A phenylalanine beside a pair of loop serines marks one end of a mostly helical site on the target, a ferredoxin from Eubacteriales. The binder is a three-helix miniprotein of 66 residues. Every structure and binding outcome here is computed, not measured.

Target sequence: MENNRGAHPMHYHGGYHGGHHHHHHHHHHQGILDTLQRCEEMCEHMTTFLKRRHDVTMRKVQLELLRDCADICTLTAKFIARNSSFARGIAGFCAYICEVCGVECAKFPDRESQECARICFHCAKECRAFAGMH

Starting binder: MSFDEYIRRREEMFNNFQKIFEEIYEKKGDDEDALEDYKEVKELLKVIKKRFKKYPDALRERFEKQ

Each variant is made from, and compared with, the best design so far, called the incumbent. All mutations are in the binder.

## Variant 1

What do L45T in helix 2 and R62L in helix 3 do?

Prediction: Computed binding goes down, and the start remains the incumbent. Thr45 still meets the target's Phe93, but Leu62 trades a salt bridge with the target's Glu104 for contact with its Glu99 and Val100. The binder also repositions, so neither mutation can be singled out.

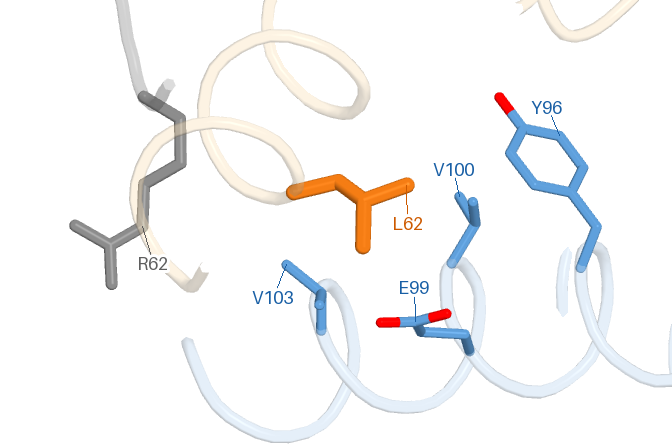
R62L near the target's Glu99 and Val100, with the old binder laid onto the new pose, the old side chain gray, the new one orange and target residues blue. Throughout, dashed lines are the polar contacts of just the one model drawn; the text follows the consensus of the predictions, so the two can differ.

## Variant 2

How does the binder fare with K28N in helix 1, F52Y in helix 2 and L59Y in helix 3?

Prediction: It comes out ahead and becomes the incumbent. Asn28 only grazes the target's Ser85, Tyr52 gives up contact with its Leu65, and Tyr59 rests against its Val61 as leucine did. These contacts do not explain the gain.

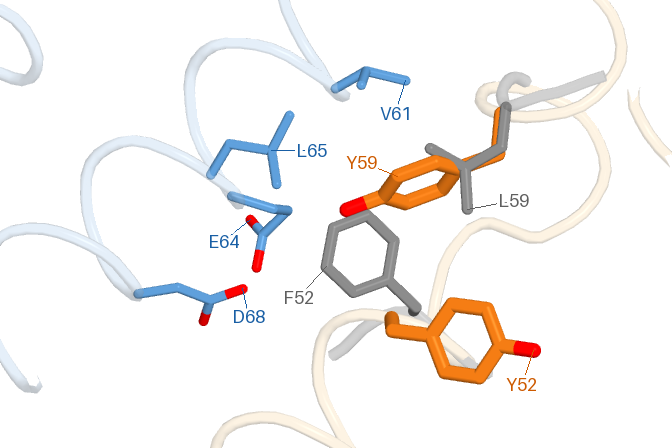
L59Y and F52Y with the target's Val61, Glu64, Leu65 and Asp68.

## Variant 3

What follows from F21W and N28A in helix 1, plus Q66M at the C-terminus?

Prediction: A large loss. The binder's Phe21 lies against the target's Phe86, Gly89, Ile90 and Phe93. Tryptophan reaches Phe79 but leaves Gly89 and Phe93, perhaps because the bigger ring fits poorly. Ala28 makes no lasting contact, while Met66 finds the target's Val103 and Phe121.

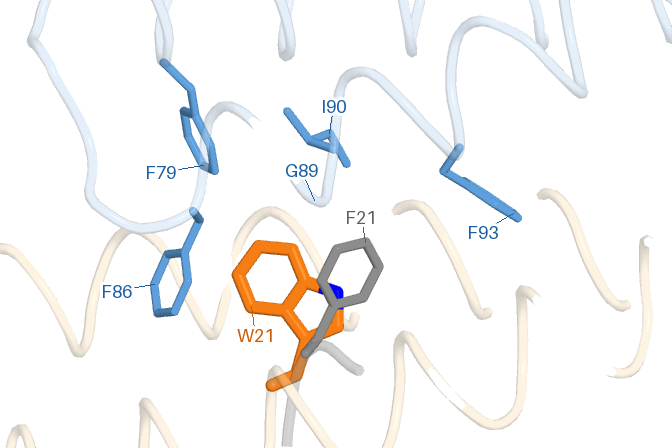
F21W among the target's Phe79, Phe86, Gly89, Ile90 and Phe93.

## Variant 4

What is the effect of R10D in helix 1 with Y38F in helix 2?

Prediction: The effect is negative. The binder's Arg10 forms a salt bridge with the target's Asp68, which a short, like-charged aspartate cannot keep. That may contribute, though position 38 also loses its hydroxyl while staying against the target's Phe86.

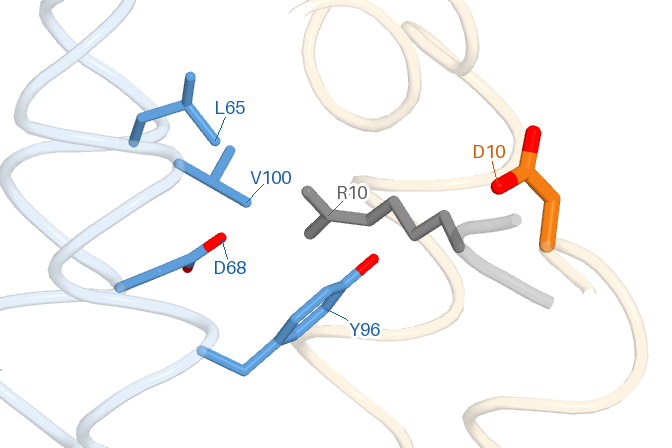
R10D with the target's Leu65, Asp68, Tyr96 and Val100.

## Variant 5

Where do R51Q in helix 2, Y55H in the following loop and Y59L leave the design?

Prediction: Behind the incumbent. Neutral Gln51 forfeits arginine's salt bridges to the target's Asp68 and Asp71, a plausible cost on this acidic patch. His55 and Leu59 keep their respective target neighbours, Glu64 and Val61.

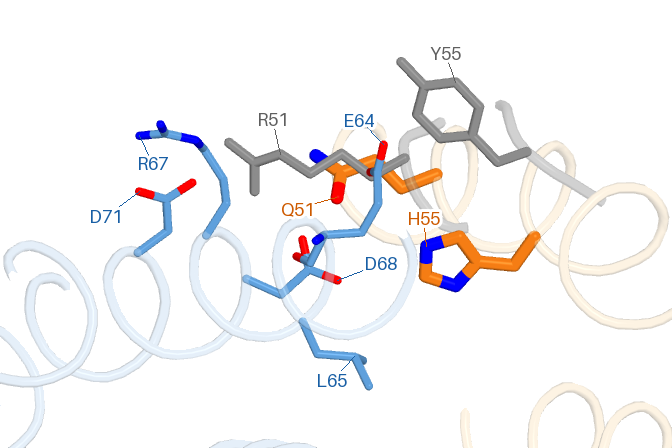
R51Q and Y55H near the target's Glu64, Arg67, Asp68 and Asp71.

## Variant 6

What happens with D37W and L45F, both in helix 2?

Prediction: Computed binding drops sharply, and the binder can no longer be placed reliably. In the incumbent, Asp37 pairs with the target's Arg82 and hydrogen-bonds to its Ser84. Bulky, uncharged tryptophan is a poor substitute for that chemistry, although Phe45 may share the blame.

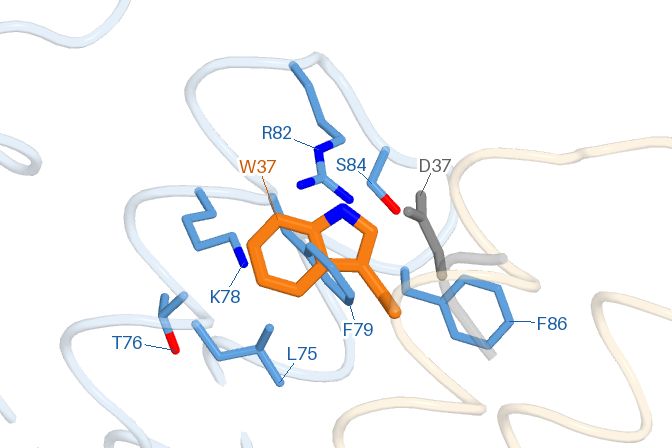
D37W near the target's Phe79, Arg82, Ser84 and Phe86, with the variant laid onto the earlier design's pose.

## Variant 7

How does F17A in helix 1 combine with Y38S?

Prediction: The variant binds far worse. The binder's Phe17 covers the target's Gly92 and Phe93, where glycine's lack of a side chain leaves room for a ring. Alanine loses both contacts. Ser38 still touches the target's Phe86, but offers much less surface than tyrosine.

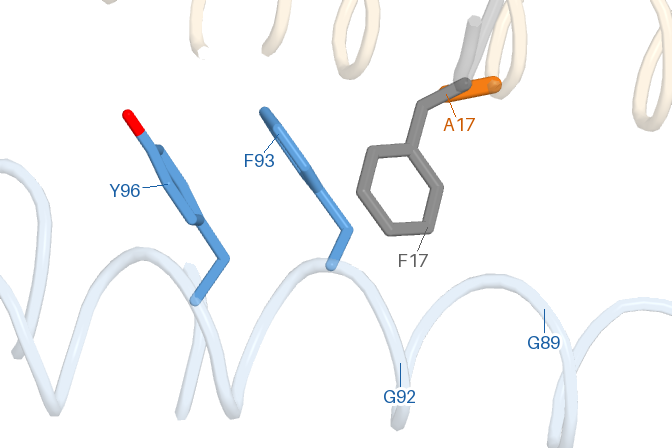
F17A opposite the target's Gly89, Gly92, Phe93 and Tyr96.

## Variant 8

What about phenylalanine at two positions, L45F and Y59F?

Prediction: Computed binding goes down. Phe45 keeps the target's Phe93 and Phe59 keeps its Val61, so the contacts offer no explanation. L45F is milder in this company than with D37W, which suggests that the tryptophan drove much of that earlier loss.

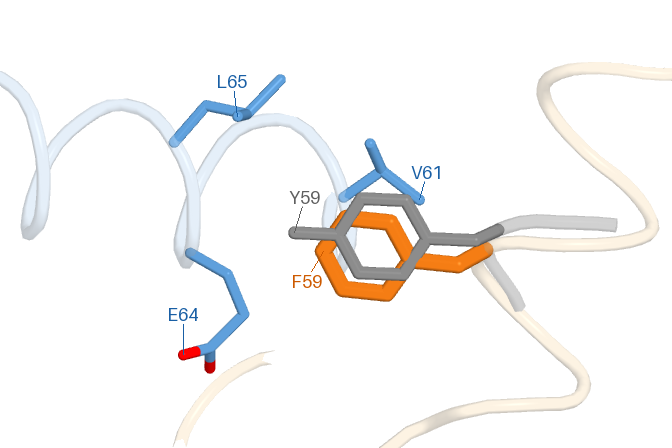
Y59F beside the target's Val61, Glu64 and Leu65.

## Variant 9

What comes of N28A, E40Q in helix 2 and Y55A?

Prediction: Essentially no change, and the incumbent stays. Gln40 replaces salt bridges to the target's Lys78 and Arg82 with a hydrogen bond to Arg82, and still touches its Phe79. Ala28 and Ala55 make little or no contact. The charge at 40 and the ring at 55 appear dispensable in this combination.

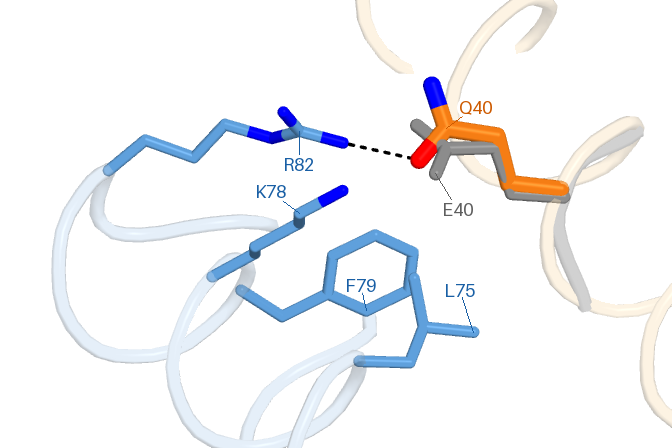
E40Q with the target's Leu75, Lys78, Phe79 and Arg82.

## Variant 10

How do F17S, N28H and R51Q perform together?

Prediction: The effect is strongly negative. Ser17 only brushes the target's Phe93, and Gln51 touches its Asp68 without a salt bridge. His28 gains contact with the target's Ser85, which apparently cannot offset the missing ring and charge.

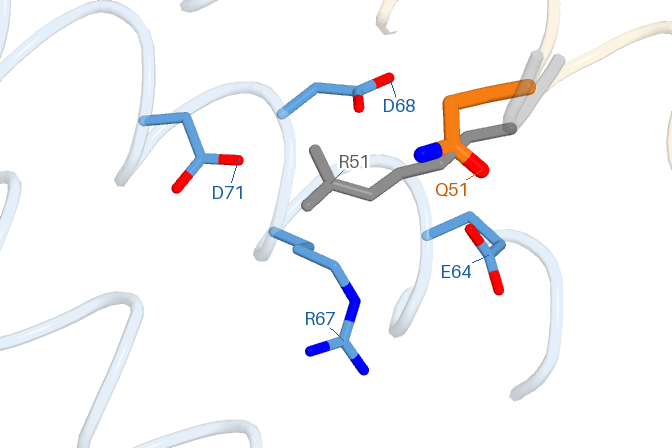
R51Q facing the target's Glu64, Arg67, Asp68 and Asp71.

## Variant 11

What results from F17V with I48N in helix 2?

Prediction: A large loss. Val17 reaches the target's Phe93 but not its Gly92, polar Asn48 loses isoleucine's contact with Phe93, and the binder settles differently. Every smaller residue tried at 17 accompanies a steep fall, suggesting that the ring matters, though none is tested alone.

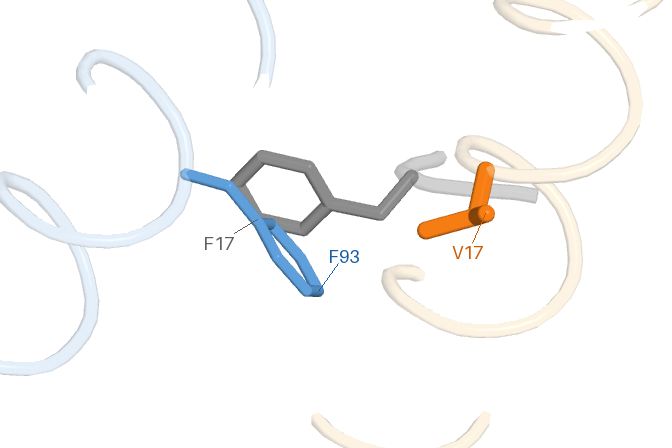
F17V beside the target's Phe93, with the old binder laid onto the new pose.

## Variant 12

What do A34I and V47K, both in helix 2, bring?

Prediction: A gain, making this the incumbent. Where alanine only grazes the target's Phe86, Ile34 sits against both Ser85 and Phe86, plausibly burying more of the ring. Lys47 has no lasting target partner, but its share cannot be separated. Elsewhere, the binder's Arg10 gains a hydrogen bond to the target's Tyr96 and contact with its Val100, while the binder's Arg51 loses its bridge to the target's Asp71.

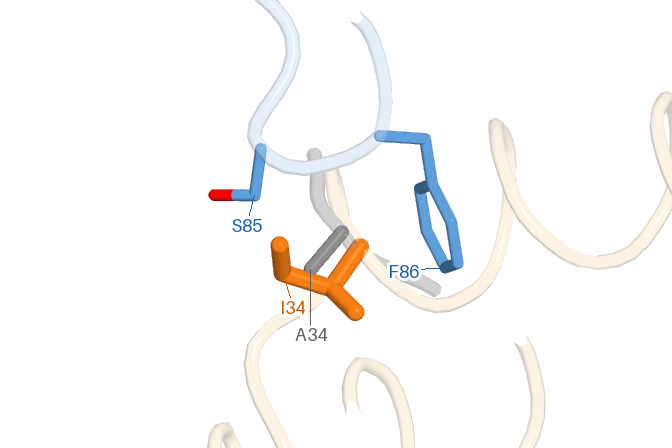
A34I with the target's Ser85 and Phe86.

## Variant 13

How does the design respond to V41L and Y52F in helix 2, plus R60V in helix 3?

Prediction: It comes out far behind. Leu41 meets the same target residues as valine, Phe79, Phe86 and Ile90, but its extra length may crowd them. Positions 52 and 60 stay off the target. The binder's Arg10 loses its hold on the target's Tyr96 and Val100.

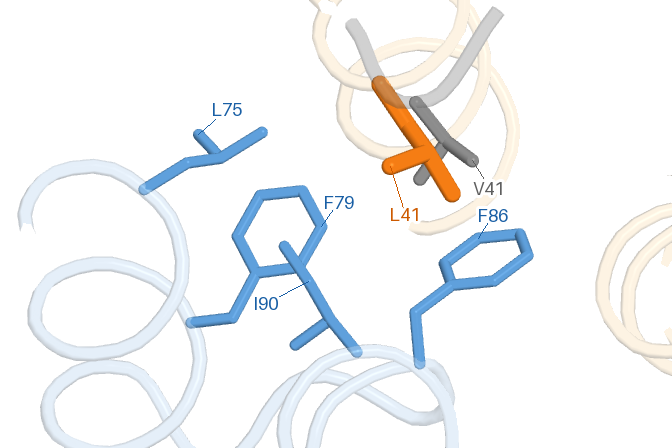
V41L among the target's Leu75, Phe79, Phe86 and Ile90.

## Variant 14

What is the outcome of L45H with R62Y?

Prediction: Computed binding goes down. His45 loses the target's Phe93, and Tyr62 loses its Met58, arginine's partner in this incumbent. Threonine, phenylalanine and histidine at 45 all appear in losing variants, hinting that leucine's size and nonpolar shape suit the spot.

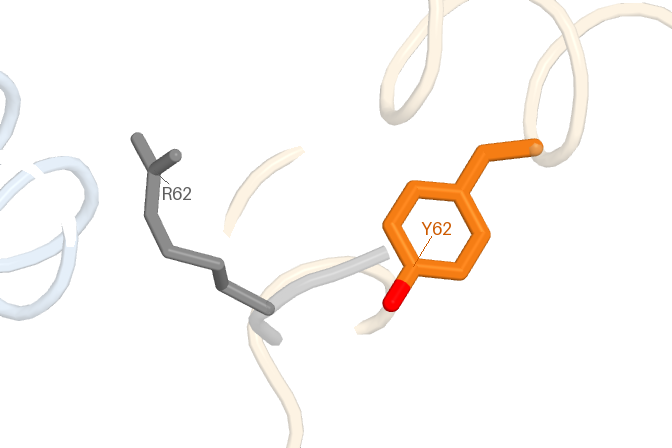
R62Y, with the old binder laid onto the new pose and no target residue near enough to draw.

## Variant 15

What does Q18E in helix 1 do alongside Y52F?

Prediction: The variant binds worse. Neither position holds a target contact before or after, so any cause is probably indirect. The binder's Arg10 again lets go of the target's Tyr96 and Val100, while its Arg51 regains the bridge to the target's Asp71.

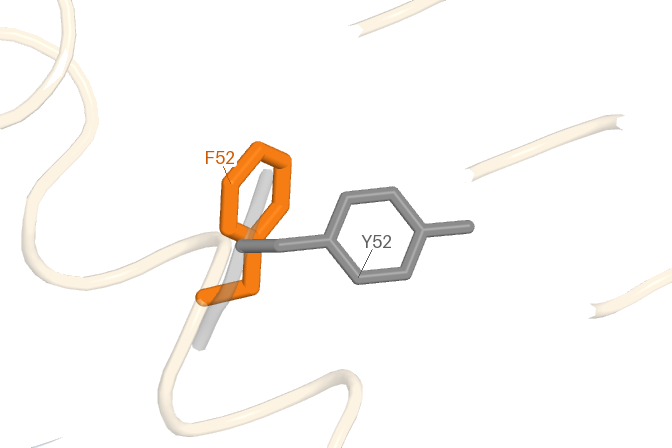
Y52F, with no target residue within drawing range.

## Variant 16

How does Y38F fare with K65V near the C-terminus?

Prediction: The loss is large. Phe38 keeps the target's Phe86, and binder position 65 stays off the target, so direct contacts explain little. The binder's Arg10 loses the target's Tyr96 and Val100, and its Phe17 leaves the target's Gly92. Both Y38F variants lose, so the hydroxyl may matter.

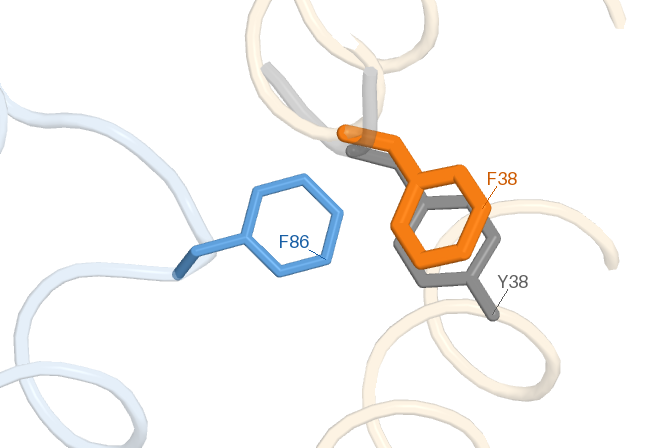
Y38F next to the target's Phe86.

## Variant 17

What happens when V41L is paired with Q66L?

Prediction: Computed binding falls steeply. Leu41 again keeps valine's partners, and Leu66 loses a faint touch on the target's Lys107. The binder's Tyr59 also loses a hydrogen bond to the target's Glu104. Crowding at 41 would fit both V41L results, but is not isolated.

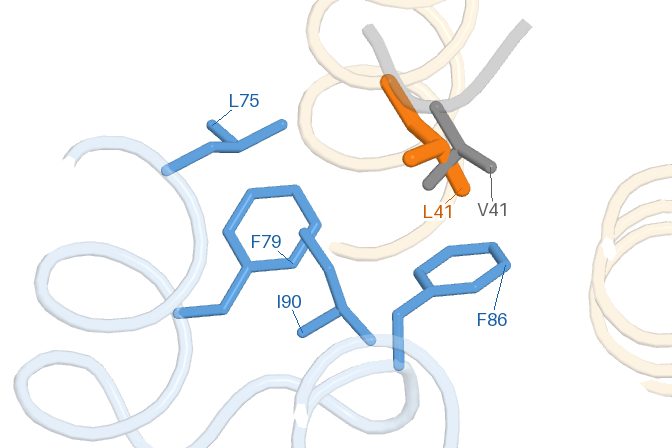
V41L with the target's Leu75, Phe79, Phe86 and Ile90.

## Variant 18

What do Y55L and Q66L do together?

Prediction: The variant binds much worse. Leu55 only skims the target's Val61, which tyrosine rests against, and Leu66 grazes its Lys107 and Phe108. The binder's Tyr59 loses a hydrogen bond to Lys107. Since Y55A was tolerated in an earlier incumbent, suspicion leans toward position 66, where every hydrophobic replacement accompanies a large loss.

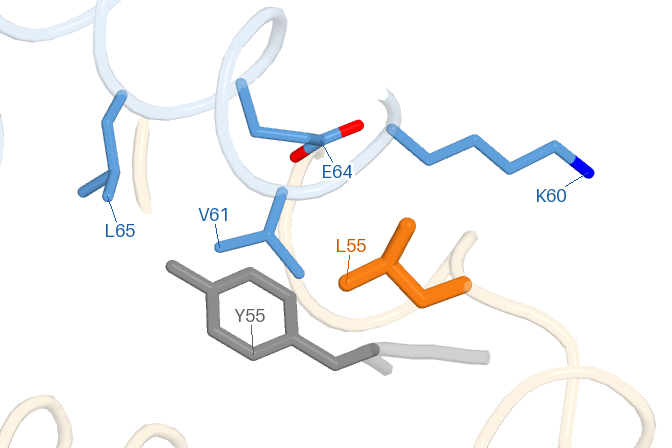
Y55L near the target's Lys60, Val61, Glu64 and Leu65.

## The final design and its target

Variant 12 is the best overall, carrying K28N, A34I, V47K, F52Y and L59Y. It is predicted to bind far better than the start, with a confidently modelled interface.

Final binder: MSFDEYIRRREEMFNNFQKIFEEIYEKNGDDEDILEDYKEVKELLKKIKKRYKKYPDAYRERFEKQ

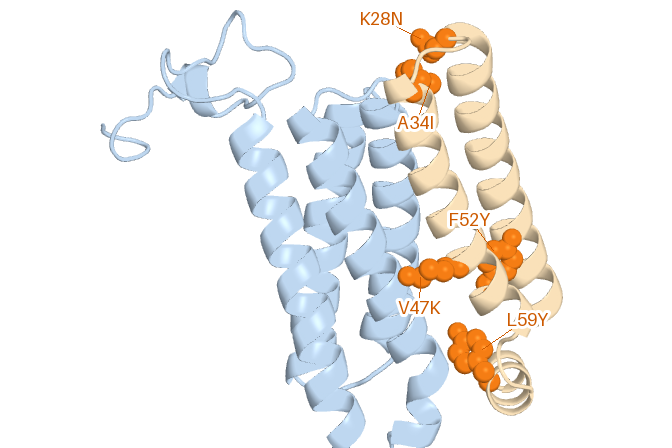
The whole final complex, with the target pale blue, the binder pale orange and side chains that differ from the start as orange spheres.

The predictions favor close hydrophobic cover of the target's Phe79, Phe86, Ile90 and Phe93. The binder supplies it with phenylalanines at 17 and 21, tyrosine at 38, and aliphatic side chains at Ile34, Val41, Leu45 and Ile48.

Around that core, they favor Asp37 facing the target's Arg82 and Ser84, Arg51 facing its Asp68, Arg10 reaching its Tyr96, and Tyr59 hydrogen-bonding to its Glu104 and Lys107. Not every salt bridge seems necessary, as the binder's Glu40 shows.

Because mutations always come in groups, the cautions are inferences. The predictions argue against shrinking 17, enlarging 21 or 41, putting tryptophan at 37, removing the positive charge at 10 or 51, replacing Tyr38 or Leu45, and making 66 hydrophobic.